Shaping a minibinder for dynein light chain roadblock

The site on dynein light chain roadblock from Neocopepoda poses a mixed chemical problem. A binder must cover a hydrophobic sheet, satisfy the backbone hydrogen bonds of an exposed strand edge, and accommodate the arginines and acids around both.

Target sequence, possibly one domain of the protein: MGMMVINPDGVAVRTTMDSTHTNSYSAILSRLTDQARSAIRDLDPLNEVTFIRLRSRKNEILIAPDKEFNLIVVQTPADVESNHAKQSTQ

Starting binder, 72 residues: NLRIALEEGLDRELVEEFLAKIREFRDEIEEELEENGSELDARIVRFLDRRMDRIEEDHAAGRPYLDIEIDN

This is the structural model for those sequences.
């Protein structure tokens, strides 16, 4: 599980991950978050994005944006572990 | 491919897991803040406290979250 805090410029100011993962995640997820907030505001101007759950085959990513920072949490779903096990106990 | 959905409130098990991990991260940064007096770290600690409070509040209120699934 990895964690990072992103400033408004999309720069990770705190991270538990290596530089390669930090750089790619911060750039992509900062843009994604901005787009998601704009979309929700367009659908309902009285609404706001408070929490985003982003799921992939390899990862689950949780984004908690704020005016000052974005919190990003990266974790591995259990079903990824099952696929990796190669069914050696069959 | 990108799938987007608005889901009903966060699962309780997921909320508890995230709060525990966020608190660990926050506590590590607070320890560094006590050693170096960093204004940035102080702002980050306050931010993390706000987000933990907001996550608990949203869960208690049953507020929906934005769920995005990526196919690879």
């Amino acid at each position: 599980m990895g964690m990072m805090v992103i400033n408004p410029d999309g720069v990770a100011v705190r991270t538990t991950m290596d530089s390669t993962h930090t750089n790619s995640y911060s750039a992509i997820l900062s843009r994604l978050t901005d787009q998601a907030r704009s979309a929700i505001r367009d659908l309902d101007p009285l609404n706001e994005v408070t929490f985003i759950r982003l799921r992939s085959r390899k990862n689950e990513i949780l984004i908690a944006p704020d005016k000052e920072f974005n919190l990003i949490v990266v974790q591995t779903p259990a079903d990824v572990e099952s696929n990796h096990a190669k069914q050696s106990t069959q | 491919n990108l799938r987007i959905a608005l889901e009903e409130g966060l699962d309780r098990e997921l909320v508890e897991e995230f709060l525990a991990k966020i608190r660990e991260f926050r506590d590590e940064i607070e320890e560094e803040l006590e050693e170096n007096g960093s204004e940035l770290d102080a702002r980050i600690v306050r931010f993390l406290d706000r987000r933990m409070d907001r996550i608990e509040e949203d869960h208690a209120a049953g507020r929906p979250y934005l769920d995005i699934e990526i196919d690879n």

The binder lays two helices across the sheet and pairs its second strand with target F51 to R55. All structures and changes in binding here come from computation, not measurement. Each variant adds swaps to the working design, the best binder so far, and is compared with it.

1. What does K21Q + I68A do to the starting binder? Prediction: Binding is unchanged, and the start remains the working design. In the first helix, Q21 rests on target M1 as the lysine did. In the pairing strand, A68 loses the packing on target L54 but keeps its backbone hydrogen bonds to target R53 and R55. Those bonds need no large side chain, which may explain the tolerance.

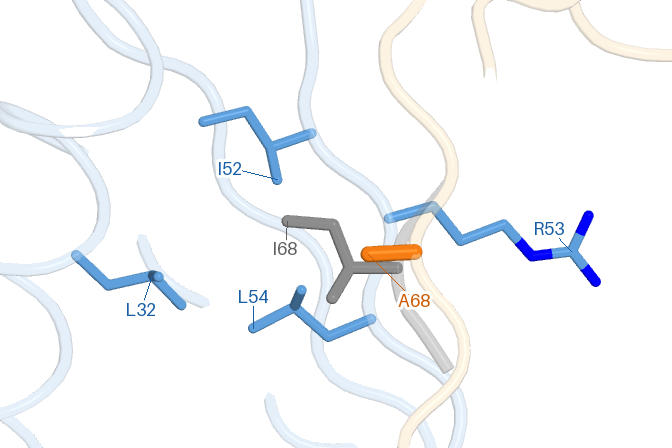
I68A near target I52, R53 and L54, with the old side chain gray, the new one orange and target residues blue, as in all close-ups. Here and below, any dashes link polar atoms that lie close in one sampled model; the text goes by what most predictions agree on, which may be fewer bonds.

2. How does D41E + P64I + D67E compare? Prediction: It is inferior by the score and is dropped. E41 keeps the second helix's salt bridge to target R14, loop residue I64 gains a backbone hydrogen bond to target T50, and the longer E67 bridges target R53 as well as R55. However, binder Y65 loses its hold on target R53, and binder I44 leaves target R14. The new contacts may come at the expense of existing ones.

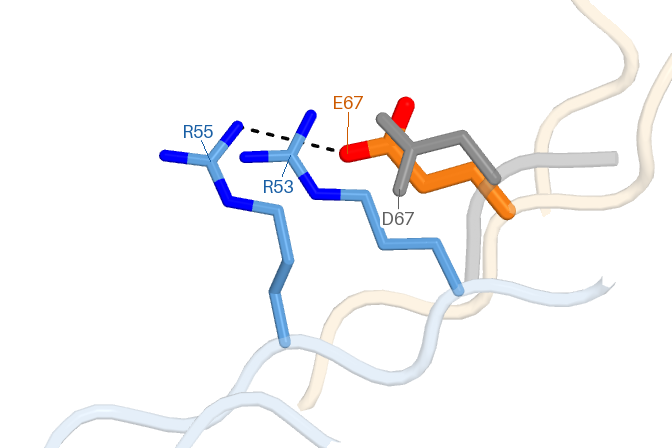
D67E beside target R53 and R55.

3. What follows from D11P + F25E + E69R? Prediction: Binding is improved, and this becomes the working design. In the first helix, E25 stays against target M3 and T16 but gives up the ring's contacts with target V5 and R14. Loop residue P11 grazes target R53, while strand residue R69 trades a salt bridge with target R55 for packing against that like charge. These changes hardly explain a gain, although binder L14 and I55 newly reach target R53 and F51, respectively.

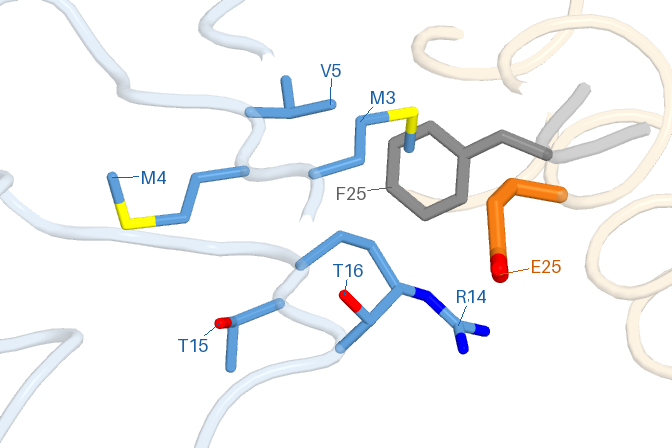
F25E among target M3, V5, R14 and T16.

4. Does F18L + E28A change anything? Prediction: The score is about level, so neither swap is kept. Both lie in the first helix. F18 covers target L62 and V73, whereas L18 covers target F51 and V73, suggesting that either hydrophobic shape serves this patch. Position 28 has no lasting contact with the target before or after.

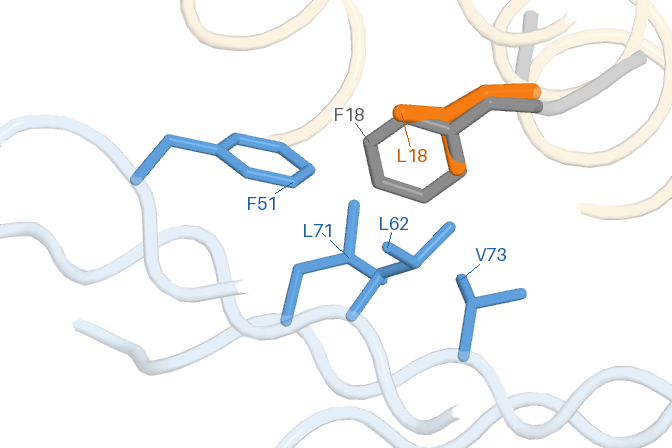
F18L near target F51, L62, L71 and V73.

5. What is the effect of E13R + E32D? Prediction: Binding is essentially unchanged, and the working design stands. R13, early in the first helix, only brushes target N83. Farther along, D32 preserves the salt bridge to target R14 despite being one carbon shorter, plausibly because the flexible arginine can meet either acid.

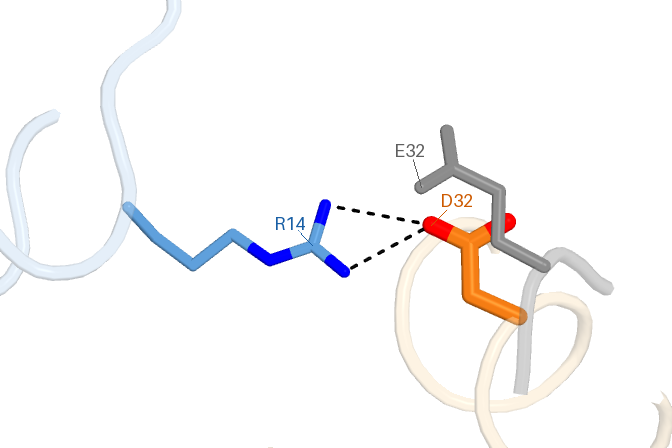
E32D beside target R14.

6. How does L10M + E17N + D67E fare? Prediction: It is expected neither to help nor to hurt, and is set aside. M10 takes over the loop leucine's contact with target F51, a like-for-like hydrophobic exchange. N17 lets go of target M1. E67 again bridges both target R53 and R55, but the extra salt bridge brings no net benefit in this combination.

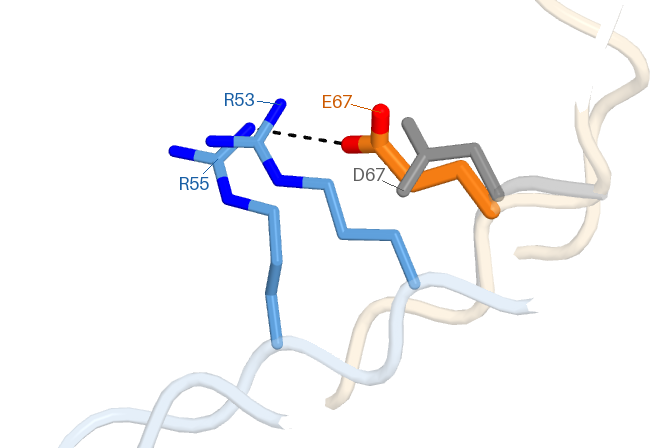
D67E with target R53 and R55.

7. What happens with I29V + I68T? Prediction: The variant binds worse in the model and is discarded. V29 still lies against target R14 from the first helix. T68 retains both the backbone pairing and the packing on target L54. Placing a hydroxyl beside that leucine may carry a desolvation cost that alanine avoids in variant 1. Binder I44 also loses target F69, however, so the cause is uncertain.

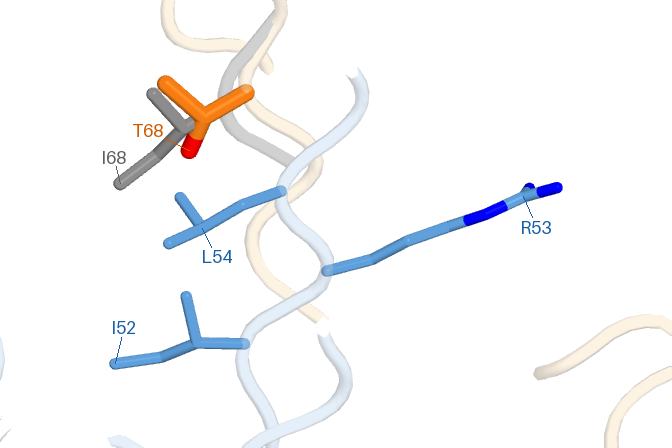
I68T near target I52, R53 and L54.

8. Where does E17G + E32Q + R43K land? Prediction: It scores about the same and is not adopted. G17 leaves target M1, and neutral Q32 replaces the salt bridge to target R14 with a hydrogen bond. In the second helix, K43 loses the arginine's salt bridge to target E68 and only skims target E68 and F69. Neither charge pair seems essential, perhaps because binder D41 and R50 offer other partners for those target residues.

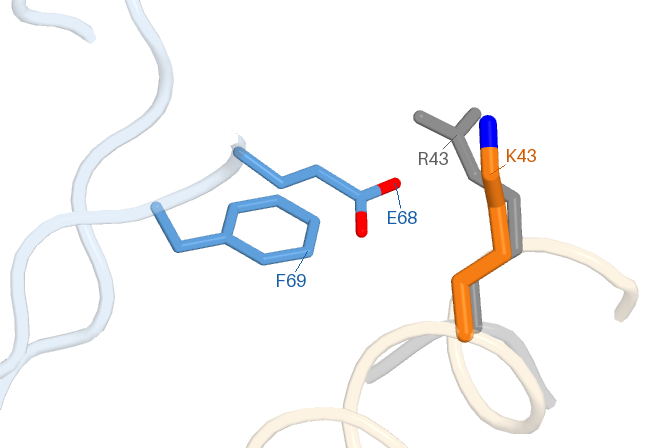
R43K beside target E68 and F69.

9. What does L10P + P11D + L66V do? Prediction: Binding is reduced, so the working design stays. P10 still meets target F51, while D11 restores the starting residue and loses the light touch on target R53. Strand residue V66 keeps its backbone pairing and its packing on target I40 and I52, adding target V49. Elsewhere, binder I55 loses target F51. Moving the rigid proline could alter the loop, but the swaps cannot be judged separately.

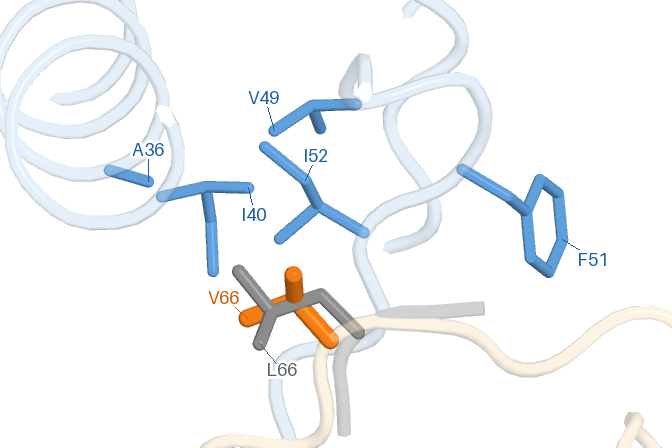
L66V among target A36, I40, V49, F51 and I52.

10. How does F18L + R51I + D67E compare? Prediction: It is superior by the score, and all three swaps enter the working design. L18 covers target F51 and V73, and E67 packs along target R55 while keeping the salt bridge. In the second helix, I51 stays on target A64 but forfeits the arginine's hydrogen bonds to the backbone of target T50 and P65. Binder R54 now bonds to the target T50 backbone. A nonpolar residue may suit the surface at target A64, and the other two swaps bring no gain in earlier combinations, but R51I is never tested alone.

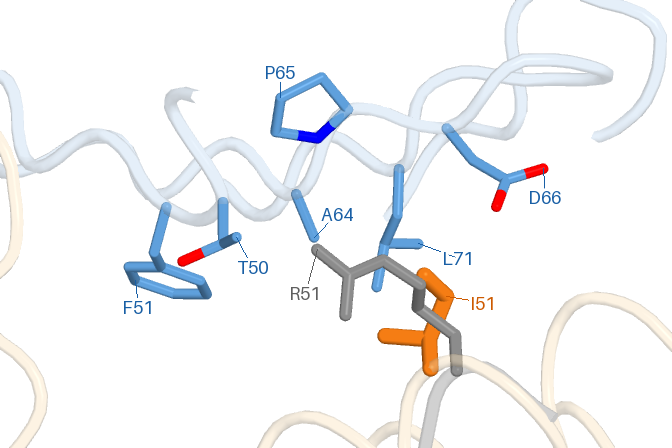
R51I near target T50, F51, A64 and P65.

11. What comes of D41E + Y65F + N72Y? Prediction: The combination is expected to hurt and is rejected. E41 loses the salt bridge to target R14. Strand residue F65 still packs on target F51 and R53 but lacks the hydroxyl for a hydrogen bond to the latter. Terminal Y72 only grazes target R57, as before. Both variants carrying D41E fare worse, and both lose the hydrogen bond from position 65 and binder I44's contact with target R14, so these possible causes remain entangled.

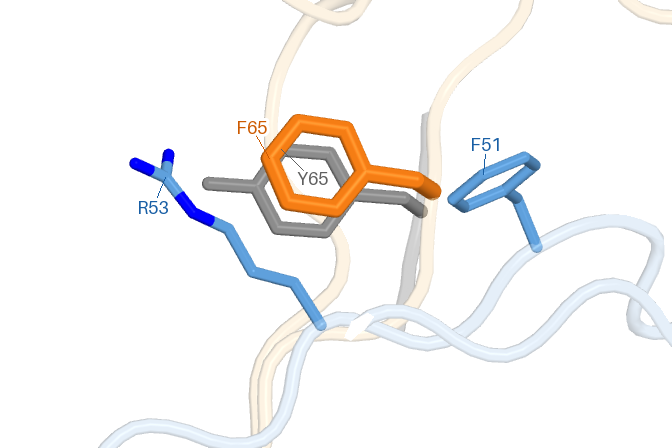
Y65F beside target F51 and R53.

12. Does E32D + L48N matter? Prediction: There is no clear change in binding, and neither swap is retained. D32 again holds target R14. In the second helix, L48 packs on target M3, whereas the polar N48 makes only a glancing contact with target V5. The leucine's packing therefore appears dispensable in this setting.

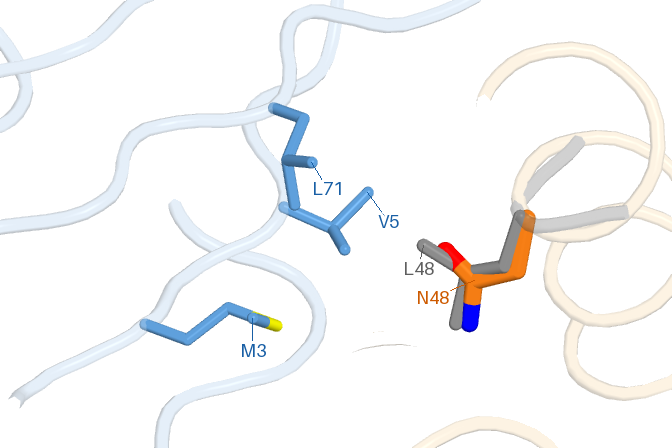
L48N near target M3, V5 and L71.

13. What is the result of N1S + I29V? Prediction: Binding is improved, and the pair joins the working design. Neither residue at position 1 steadily engages the target. V29 remains against target R14, while binder E25 leaves target T16 and forms a salt bridge with that arginine. The smaller valine may make room for this pairing. The same bridge appears with V29 in variant 7, which scores worse, so it does not guarantee a gain.

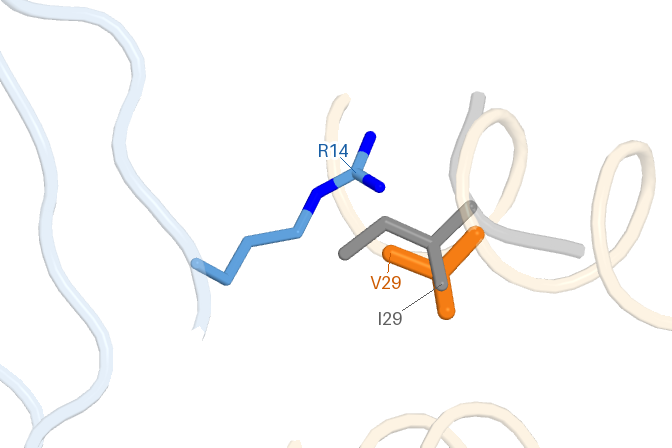
I29V beside target R14.

14. How does L6T + L18Y + I70D fare? Prediction: It is inferior by the score and goes no further. T6, in the first strand, loses a faint contact with target N47. Y18 keeps target L62 and V73 but exchanges target F51 for Q75. D70 preserves the backbone hydrogen bond to target R55, while binder L66 loses target I40. All three swaps add polarity, which may poorly suit the hydrophobic surfaces near positions 18 and 70.

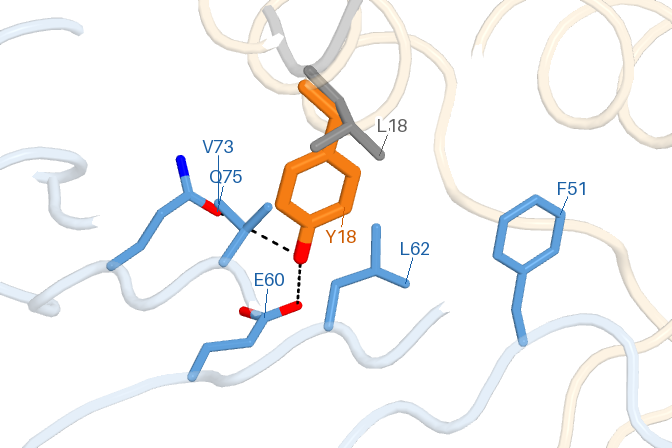
L18Y among target F51, E60, L62, V73 and Q75.

15. What does E13R + E17N do? Prediction: The variant is expected to bind better and becomes the working design. E13 packs on target K86, while E17 touches target M1, hydrogen-bonds to target N83 and sits near the like charge of target D79. Neither replacement makes a steady contact, and binder E67 gains a salt bridge to target R53. Relief of repulsion is a plausible reason. Each swap appears earlier in a variant with no gain, so the benefit may depend on the pairing or the intervening changes.

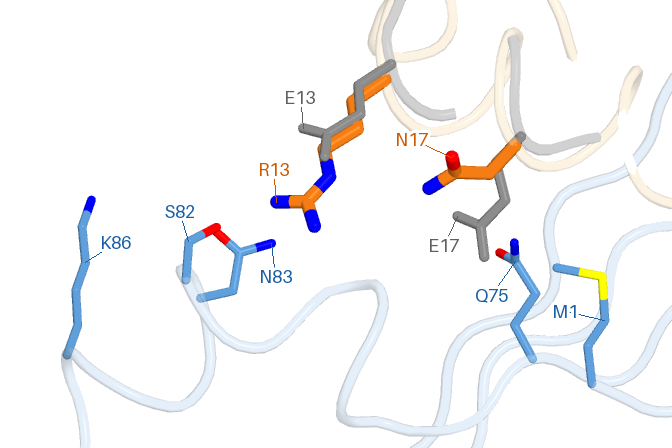
E17N + E13R near target M1, Q75, N83 and K86.

16. What follows from F47L + R54Y + I70F? Prediction: Binding is greatly reduced, and the swaps are rejected. The model finds no reliable placement for this binder, so only the old contacts can be read. In the second helix, F47 spans target V5, D66, F69, N70 and L71, and R54 hydrogen-bonds to the backbone of target T50 and P65. I70 pairs with the target R55 backbone. Leucine may cover too little, tyrosine cannot copy arginine's multiple donors, and phenylalanine may crowd the strand, but any of these could be responsible.

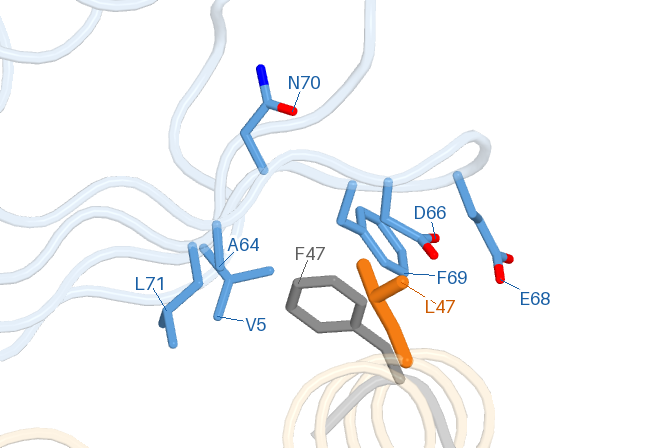
F47L, with the variant laid onto the earlier design's pose, near target V5, D66, F69 and L71.

17. What is the effect of I22L + L40M? Prediction: Binding holds about steady, as does the working design. L22 packs on target L71 just as isoleucine does. In the second helix, M40 keeps target V13 and reaches target F69, but binder I44 loses that same ring. The hydrophobic coverage seems to be redistributed rather than enlarged.

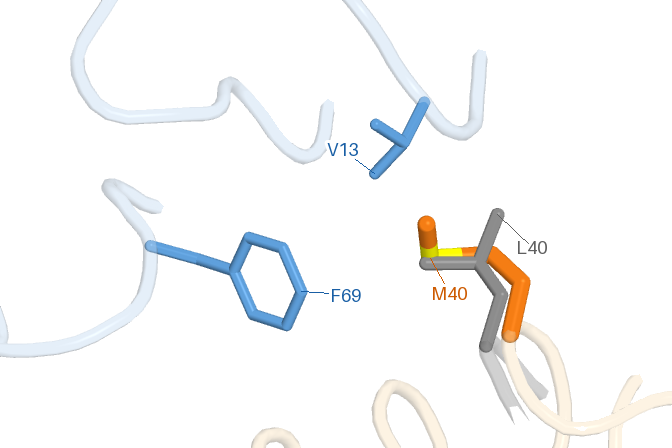
L40M beside target V13 and F69.

18. How does L14Y + N72E compare? Prediction: It is far inferior by the score and is not kept. In the first helix, L14 packs on target L62, whereas Y14 instead hydrogen-bonds to target E60 and Q75. Binder L10 and L18 both lose target F51, and binder L40 loses target V13. E72 gives up only a marginal contact with target R57. The bulky tyrosine probably disturbs hydrophobic packing that its hydrogen bonds cannot replace, although the terminal acid may contribute.

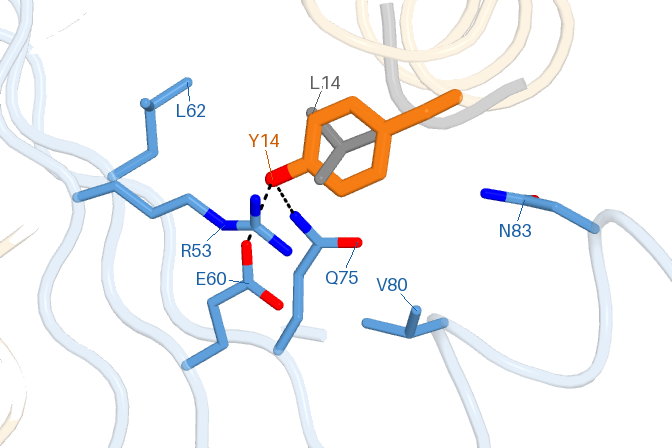
L14Y near target R53, E60, L62 and Q75.

The best design overall is variant 15, which is predicted to bind far better than the start. It carries N1S + D11P + E13R + E17N + F18L + F25E + I29V + R51I + D67E + E69R, and its modelled interface is a confident one.

Final sequence: SLRIALEEGLPRRLVENLLAKIREERDEVEEELEENGSELDARIVRFLDRIMDRIEEDHAAGRPYLEIRIDN

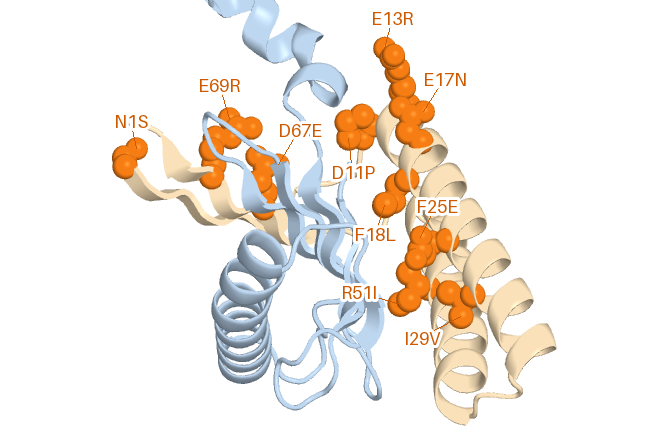
The final complex, with the target pale blue, the binder pale orange and side chains that differ from the start as orange spheres.

What does this target want from a binder? The predictions favor a strand whose positions 66, 68 and 70 pair with the backbone of target F51, R53 and R55. Nonpolar side chains suit those positions, with L66 against target I40, V49 and I52. Alongside them, Y65 and E67 meet the target arginines.

On the sheet, the predictions favor moderate-sized hydrophobic residues at binder 10, 14 and 18 over target F51, L62 and V73. The favored second helix has a broad ring at 47, isoleucine at 51 against target A64, and arginine at 54 to bond with the target backbone. Around target R14, the preferred arrangement is acids at binder 25 and 32, valine at 29 and aspartate retained at 41, though 32 also tolerates glutamine.

The predictions argue against an acid at binder 17 near target D79, tyrosine at 14 or 18, threonine at 68, aspartate at 70, and replacing F47, R54 and I70 together. Every variant combines swaps, so these preferences are inferences, but added salt bridges and hydrogen bonds do not reliably improve predicted binding when existing packing is lost.